# Editing a nanobody against PqqD

The target is the pyrroloquinoline quinone biosynthesis peptide chaperone PqqD from Actinomycetes.

Target sequence: MDESSRPELTPHVRVTFDRVREQHLLLAPEAVSVLNPTGAAVLELCDGRRSVAEIVEELRGRYEHVPPDEVAQFLARLVGKRYLEVRDA

Starting nanobody, numbered sequentially along the chain: QVQLQESGGGLVQAGGSLRLSCAASGRTFSKYAMGWFRQAPGKEREFVAAITSFLGTTYDADSVKGRFAISRDNAKNTVYLQMNSLKPEDTAVYYCAAFESVNNLSDPNAAAYWGQGTQVTVSS

Computed backbone of the complex, before any changes:
Amino acid sequence: MDESSRPELTPHVRVTFDRVREQHLLLAPEAVSVLNPTGAAVLELCDGRRSVAEIVEELRGRYEHVPPDEVAQFLARLVGKRYLEVRDA
Amino acid sequence: QVQLQESGGGLVQAGGSLRLSCAASGRTFSKYAMGWFRQAPGKEREFVAAITSFLGTTYDADSVKGRFAISRDNAKNTVYLQMNSLKPEDTAVYYCAAFESVNNLSDPNAAAYWGQGTQVTVSS
């Protein structure tokens, strides 16, 4: 995924936190997936307004090391599953 | 710089289990994707498994899928390979590797740092 791309969660896909199980969840119309806390943090920034580069920079304010290629690969996989859409700048 | 040291190898009967460890020196372990490769005599070094640094995504070679599991503990600067249902074909020297990028984790030429290896021998 190009670092200038602006990913956004597709309609009816949400990230939430299950307080009972203490788990981050990716909720889609026909699926629920458990997210690692770092995966949840990435997806919470996928608002169609931030580029991948801006997402990585914001995460670097919160985490010691944020590898841009790992974030880009994660986002591209979710685009392939249709959980994310990409808006060009 | 990262120095890597494998341990946990040995002789085991077919169907048995071993857990390999790879201890890393340095405070920057958490920034590297980590992998395991293996090399049998007369063969090229082949990919076994990898785990990414930030998201913890795992990758397994088809030959070990469902039998081996990679994991990492950043607090201990250690990556593990749990090997179950071992076969004689798993006999090899197992090497720990560290990567600066998640591109080409199955390519040994992409590794930035290597351990010295630990021998695993699976007898029938």
């Amino acid at each position: 995924m190009d670092e200038s791309s602006r990913p956004e969660l597709t309609p009816h896909v949400r990230v939430t936190f299950d307080r009972v199980r203490e788990q981050h969840l990716l909720l889609a119309p026909e699926a629920v997936s458990v997210l690692n806390p770092t995966g949840a943090a990435v997806l919470e920034l996928c608002d169609g307004r931030r580029s991948v580069a801006e997402i990585v920079e914001e995460l670097r304010g919160r985490y010691e090391h944020v590898p841009p290629d790992e974030v880009a690969q994660f986002l591209a996989r979710l685009v392939g599953k249709r959980y994310l859409e990409v808006r060009d700048a | 710089q990262v120095q890597l040291q494998e341990s946990g190898g040995g002789l085991v009967q077919a169907g048995g289990s071993l857990r390999l460890s790879c201890a890393a020196s340095g405070r920057t372990f958490s920034k590297y994707a980590m992998g395991w490769f293996r090399q049998a005599p007369g063969k090229e070094r082949e990919f076994v498994a990898a785990i990414t640094s930030f998201l913890g995504t795992t990758y397994d070679a088809d030959s070990v899928k469902g039998r081996f599991a990679i994991s990492r503990d950043n607090a201990k600067n250690t990556v593990y390979l749990q090997m179950n249902s071992l076969k004689p074909e798993d006999t090899a020297v197992y090497y720990c590797a560290a990567f600066e990028s998640v591109n080409n984790l199955s390519d040994p030429n992409a590794a930035a740092y290597w351990g010295q290896g630990t021998q695993v021998t699976v007898s029938s």

All structures and binding outcomes here are computed predictions, not laboratory measurements.

## Variant 1: Y59F

Y59, in the binder's CDR2, hydrogen-bonds to Q73 and R77 on a target helix. The predicted call on Y59F is that binding stays about the same.

Without the hydroxyl, both bonds go and the ring only grazes R77. Binder V102 also loses its backbone bond to target D69. These bonds appear dispensable, and the starting sequence remains the working design.

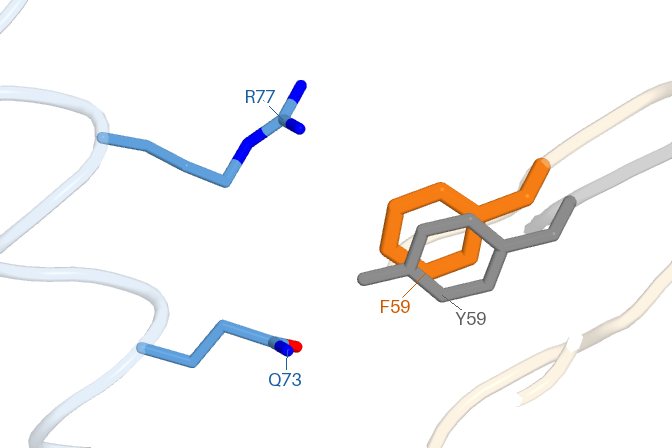
Y59F beside target Q73 and R77, with the old side chain in gray, the new one in orange and target residues in blue. Throughout, dashed lines are the polar contacts of just the one model drawn; only those that persist from model to model count as bonds in the text.

## Variant 2: Y59N

Y59N replaces the same tyrosine, bonded to target Q73 and R77, with a short amide. The computed verdict is neutral.

N59 makes no lasting contact with the target, so even the ring seems to contribute little. Tyrosine stays.

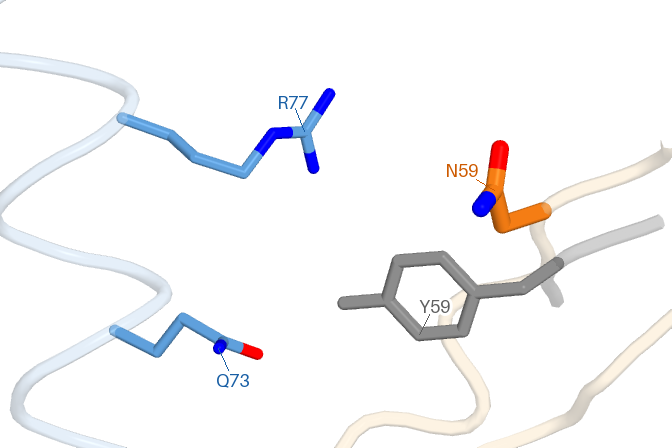
Y59N with target Q73 and R77.

## Variant 3: F54G + L55P

Consider F54G + L55P in CDR2. F54 lies against target T38, L59, Y63, V66, P67 and V71, and L55 against T38, E70 and F74. Their backbones hydrogen-bond to target N36, T38 and E70. Relative to the working design, predicted affinity is greatly lowered.

The model finds no reliable placement for the binder. Glycine removes a large hydrophobic surface, while proline restricts the backbone and lacks an amide hydrogen. Either could be responsible, and neither is kept.

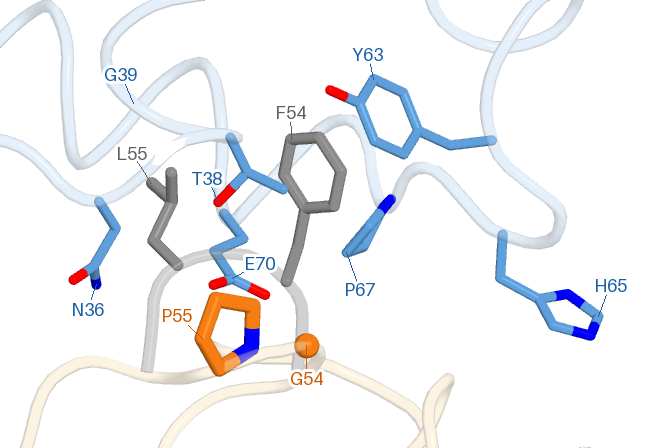
F54G + L55P laid onto the earlier design's pose, with target N36, T38, G39, Y63, H65, P67 and E70.

## Variant 4: L55F

Here L55F is examined, enlarging the leucine that touches target T38, E70 and F74. Predicted binding is enhanced by it.

F55 retains those contacts and the backbone bonds to N36 and E70, and also reaches target G39, V42 and V71. Its neighbor F54 trades target L59 and V71 for E70. The ring probably fills this largely nonpolar pocket more completely. L55F joins the working design.

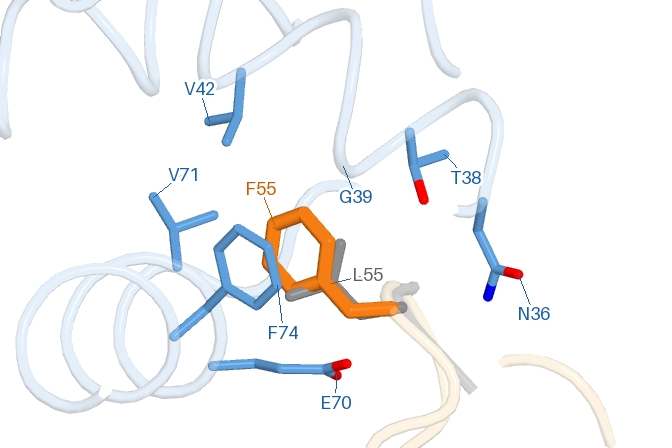
L55F among target N36, T38, G39, V42, E70, V71 and F74.

## Variant 5: T52K

T52 in CDR2 rests against target E70 and hydrogen-bonds to it. The T52K variant is predicted to perform far worse than the working design.

K52 still touches E70 but bonds to target Q73 instead, and the binder loses its Y59 bond to Q73 and S101 bond to D69. A positive charge beside a glutamate looks attractive, yet lysine probably overshoots a partner that threonine meets at close range. T52 stays.

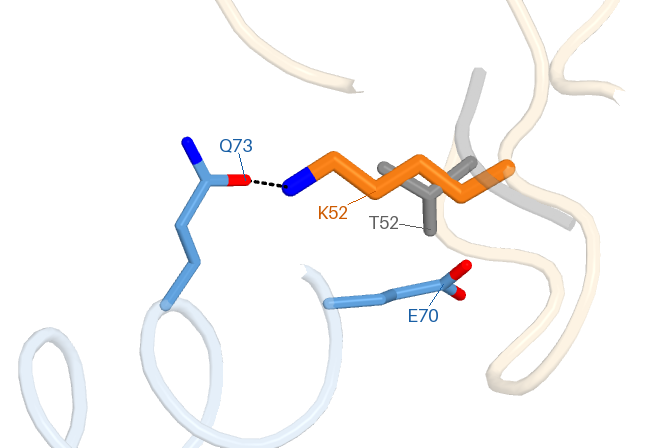
T52K with target E70 and Q73.

## Variant 6: Y59G

Y59G removes the side chain of Y59, which now hydrogen-bonds to target Q73 alone. Computed affinity probably stays level with the working design.

G59 has no persistent target contact, further evidence that the interface depends little on this position. The edit is not adopted.

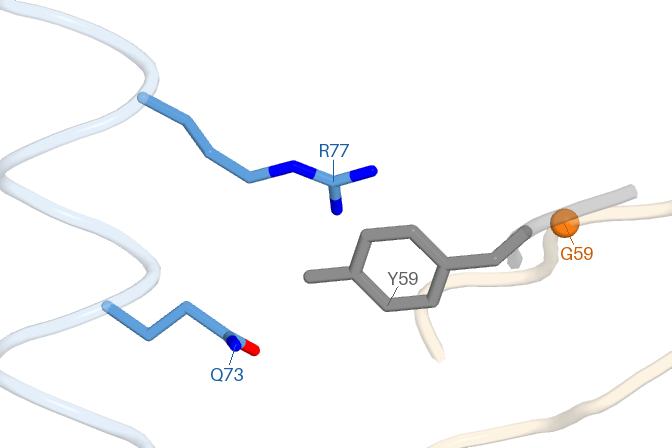
Y59G with target Q73 and R77.

## Variant 7: S53F

S53 in CDR2 hydrogen-bonds to target E70 through both its side chain and its backbone. The predicted call on S53F is that it enhances binding.

F53 keeps the backbone bond and lays its ring against H65 and P67 in a target loop. Aromatic rings pair well with histidine and proline, which likely more than repays the lost hydroxyl bond. The working design now carries S53F + L55F.

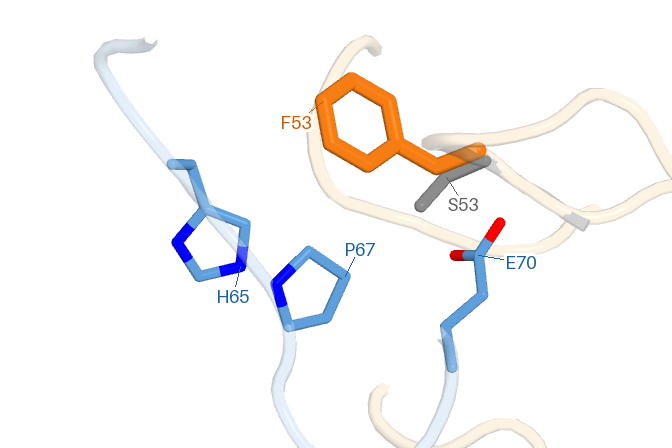
S53F with target H65, P67 and E70.

## Variant 8: T52R

T52R puts arginine in place of the threonine that touches and bonds to target E70. The computed verdict is a large loss.

Like lysine, R52 touches E70 but bonds to target Q73. Binder F54 also loses its backbone bonds to target N36 and E70, suggesting that a long side chain unseats the loop. The edit is dropped.

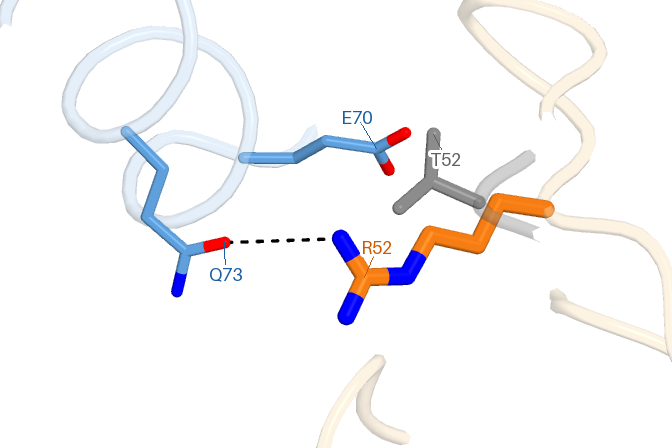
T52R with target E70 and Q73.

## Variant 9: F54I + F55L

Consider F54I + F55L, which makes two aromatic residues aliphatic. F54 touches target T38, Y63, V66, P67 and E70, while F55 fills the pocket around target G39, V42, V71 and F74. Predicted affinity falls far below that of the working design.

No dependable binding arrangement emerges. Leucine was workable at 55 in the starting design, so suspicion falls on the branched isoleucine at 54, though this pair cannot isolate it. Both phenylalanines stay.

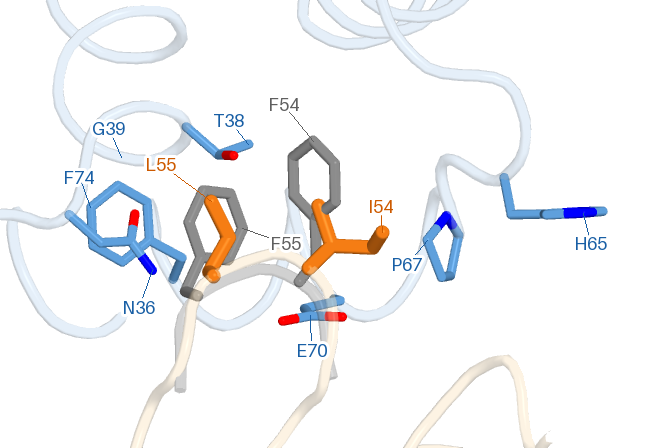
F54I + F55L with target N36, T38, G39, H65, P67, E70 and F74.

## Variant 10: T57W

Here T57W is examined, at a CDR2 threonine that leans on target R77. Modelled binding is diminished by it.

W57 touches target F74 as well as R77, and binder F54 regains target L59 and V71. These contacts do not explain the decline, and they show that touching more of the target need not help. T57 stays.

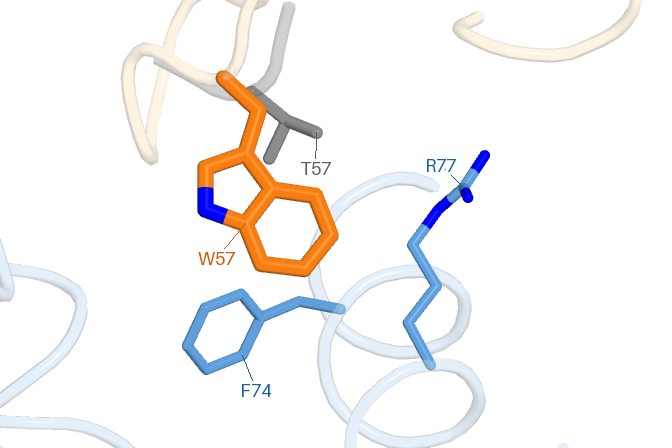
T57W with target F74 and R77.

## Variant 11: T52I

T52I keeps the branched shape of the threonine bonded to target E70 but makes it larger and nonpolar. The variant is predicted to perform far worse than the working design.

The model cannot settle on a bound position. With lysine and arginine also unfavorable, the likely requirement is a compact side chain that can hydrogen-bond to E70. Threonine is retained.

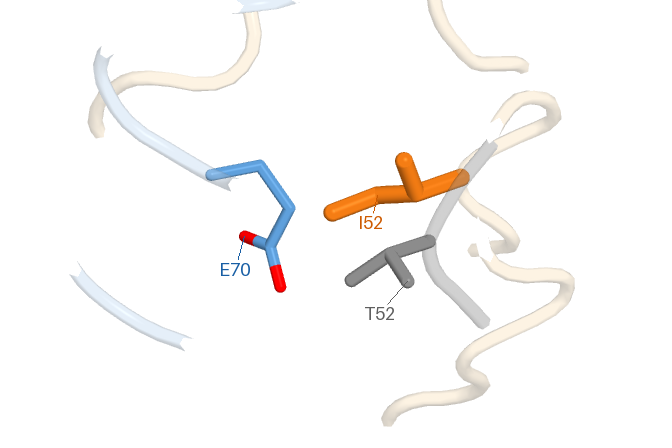
T52I with target E70.

## Variant 12: F53K

F53K replaces the ring lying against target H65 and P67 with a flexible, charged chain. Computed affinity probably sinks below that of the working design.

K53 touches only P67, and the backbone bond to target E70 disappears, as does that from binder V102 to target D69. Lysine seems a poor substitute for a flat face here, so F53 stays.

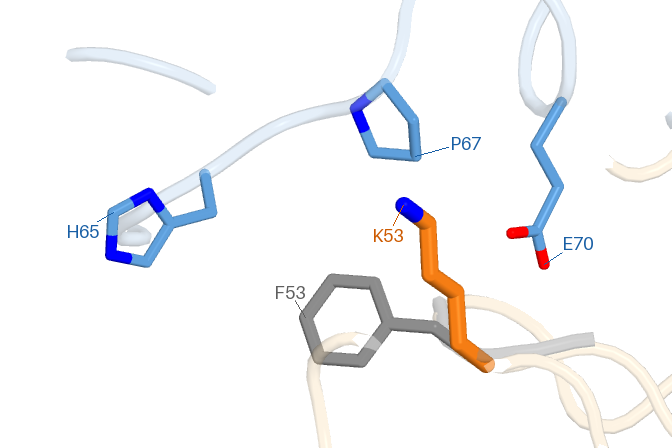
F53K with target H65, P67 and E70.

## Variant 13: G56E + Y59W

G56 in CDR2 only brushes target N36 and E70, and Y59 hydrogen-bonds to target Q73. The predicted call on G56E + Y59W is enhanced binding.

E56 remains just as marginal a contact, while W59 gives up Q73 and rests against target R77. Binder K31 loses touch with target H65, and binder S101 loses its bond to target D69. Tryptophan can pair favorably with arginine, but this variant alone cannot assign the credit. Both edits enter the working design.

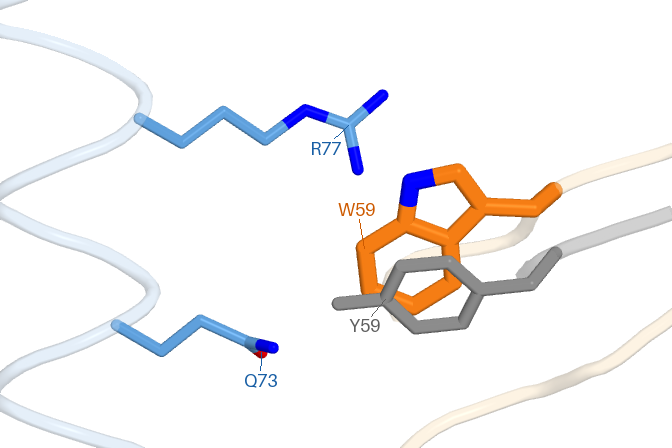
Y59W with target Q73 and R77.

## Variant 14: W59Y

W59Y restores tyrosine in place of the tryptophan against target R77, leaving E56 in place. The computed verdict is neutral.

Y59 touches R77 and recovers the bond to target Q73. Since tryptophan is not needed, the previous gain probably owes more to G56E, although that residue's contacts offer no explanation. The working design keeps W59.

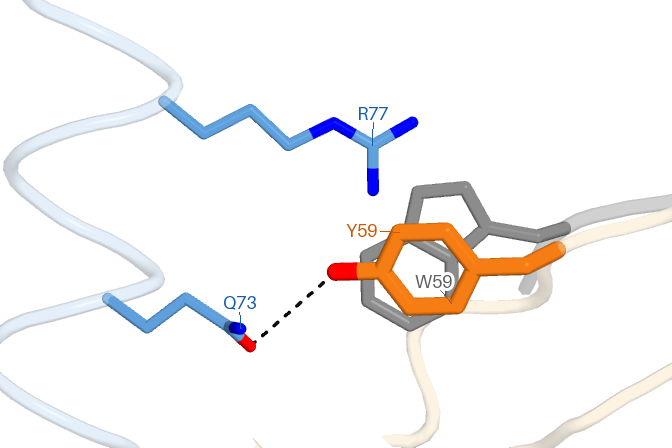
W59Y with target Q73 and R77.

## Variant 15: F55Y

Consider F55Y, which adds a hydroxyl to the ring surrounded by target T38, G39, V42, E70, V71 and F74. Predicted affinity is sharply lowered.

The binder no longer has a reliable modelled position. A pocket that accepts leucine and prefers phenylalanine probably offers neither room nor a bonding partner for the hydroxyl. F55 stays.

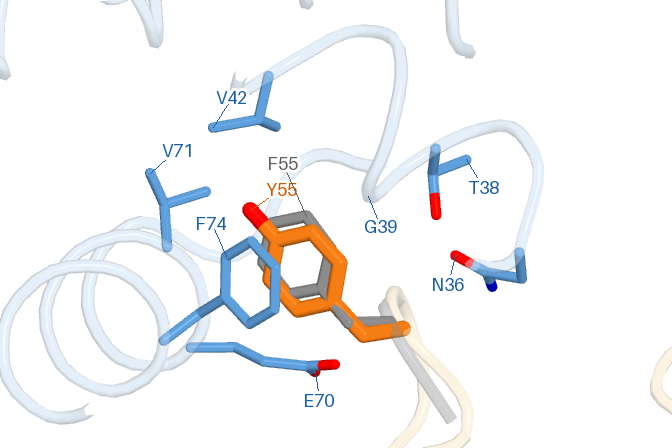
F55Y among target N36, T38, G39, V42, E70, V71 and F74.

## Variant 16: F53R + F54Y

Here F53R + F54Y is examined. F53 covers target H65 and P67, and F54 touches target T38, L59, Y63, V66, P67 and E70. Predicted binding is greatly diminished by the pair.

R53 loses H65 and P67 and merely skims E70. Y54 keeps its backbone bonds but parts from L59 and Y63. Binder T58 gains a backbone bond to target R77, evidently without making up the difference. Either edit could account for the loss, and neither is kept.

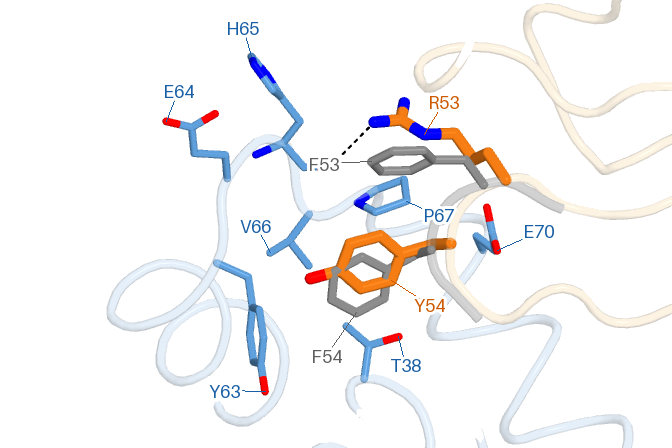
F53R + F54Y with target T38, Y63, E64, H65, V66, P67 and E70.

## Variant 17: F53L

F53L keeps the side chain beside target H65 and P67 hydrophobic but removes its ring. The variant is predicted to perform far worse than the working design.

L53 retains the backbone bond to target E70 but reaches neither loop residue, and binder F54 loses its backbone bond to target N36. Aromatic shape appears to matter more than hydrophobicity alone. F53 stays.

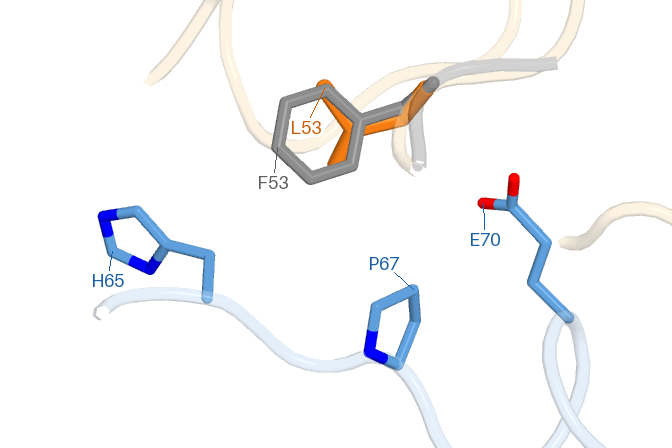
F53L with target H65, P67 and E70.

## Variant 18: F54Y

F54Y on its own adds a hydroxyl to the ring that reaches target L59 and Y63. Computed affinity probably sinks far below that of the working design.

Y54 again loses both residues. Binder F53 also leaves target H65, and binder F55 loses its backbone bond to target N36. The hydroxyl likely keeps the ring from seating fully, shifting its neighbors. This edit is enough to cause a large loss without F53R, and it is dropped.

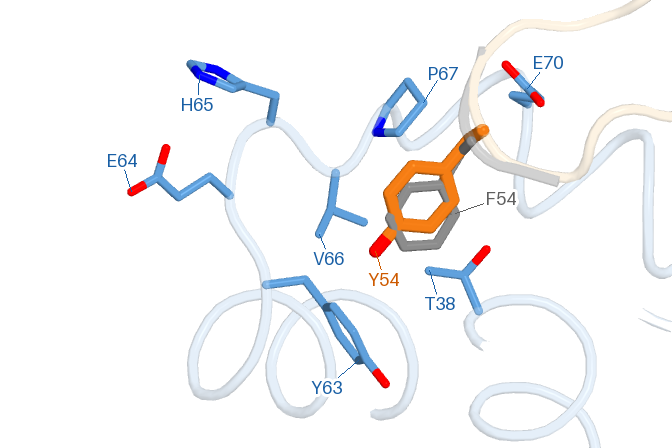
F54Y with target T38, Y63, E64, H65, V66, P67 and E70.

## What this target wants from a binder

The best design is variant 13, carrying S53F + L55F + G56E + Y59W. It is predicted to bind far better than the starting nanobody, with a confidently modelled interface.

Final sequence: QVQLQESGGGLVQAGGSLRLSCAASGRTFSKYAMGWFRQAPGKEREFVAAITFFFETTWDADSVKGRFAISRDNAKNTVYLQMNSLKPEDTAVYYCAAFESVNNLSDPNAAAYWGQGTQVTVSS

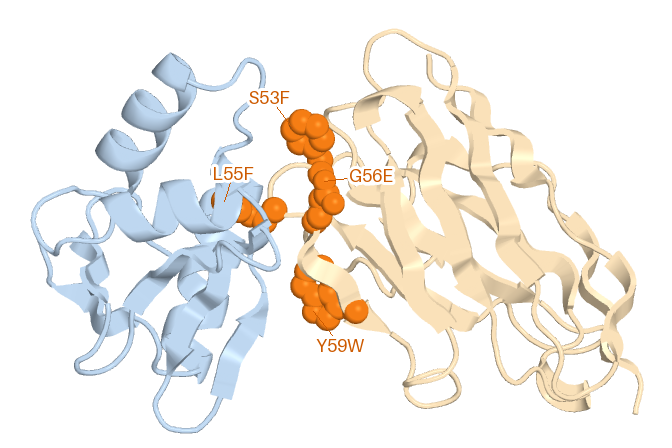
The whole final complex, with the target in pale blue, the binder in pale orange and side chains that differ from the start as orange spheres.

The predictions favor an interface carried by binder positions 52 to 55 in CDR2. Threonine at 52 supplies a short hydrogen-bonding side chain for target E70. Three phenylalanines follow: F53 against target H65 and P67, F54 reaching L59, Y63 and V66, and F55 filling the pocket at G39, V42, V71 and F74. Their backbones bond to target N36, T38 and E70.

Around this core, binder V102 in CDR3 touches target D69, E70 and Q73. Glutamate at binder position 56 appears helpful for reasons the contacts leave open, while position 59 tolerates anything tried, from glycine to tryptophan.

The predictions disfavor long basic or nonpolar replacements at binder position 52, lysine or leucine at 53, tyrosine at 54 or 55, replacing both 54 and 55 with non-aromatic residues, and tryptophan at 57.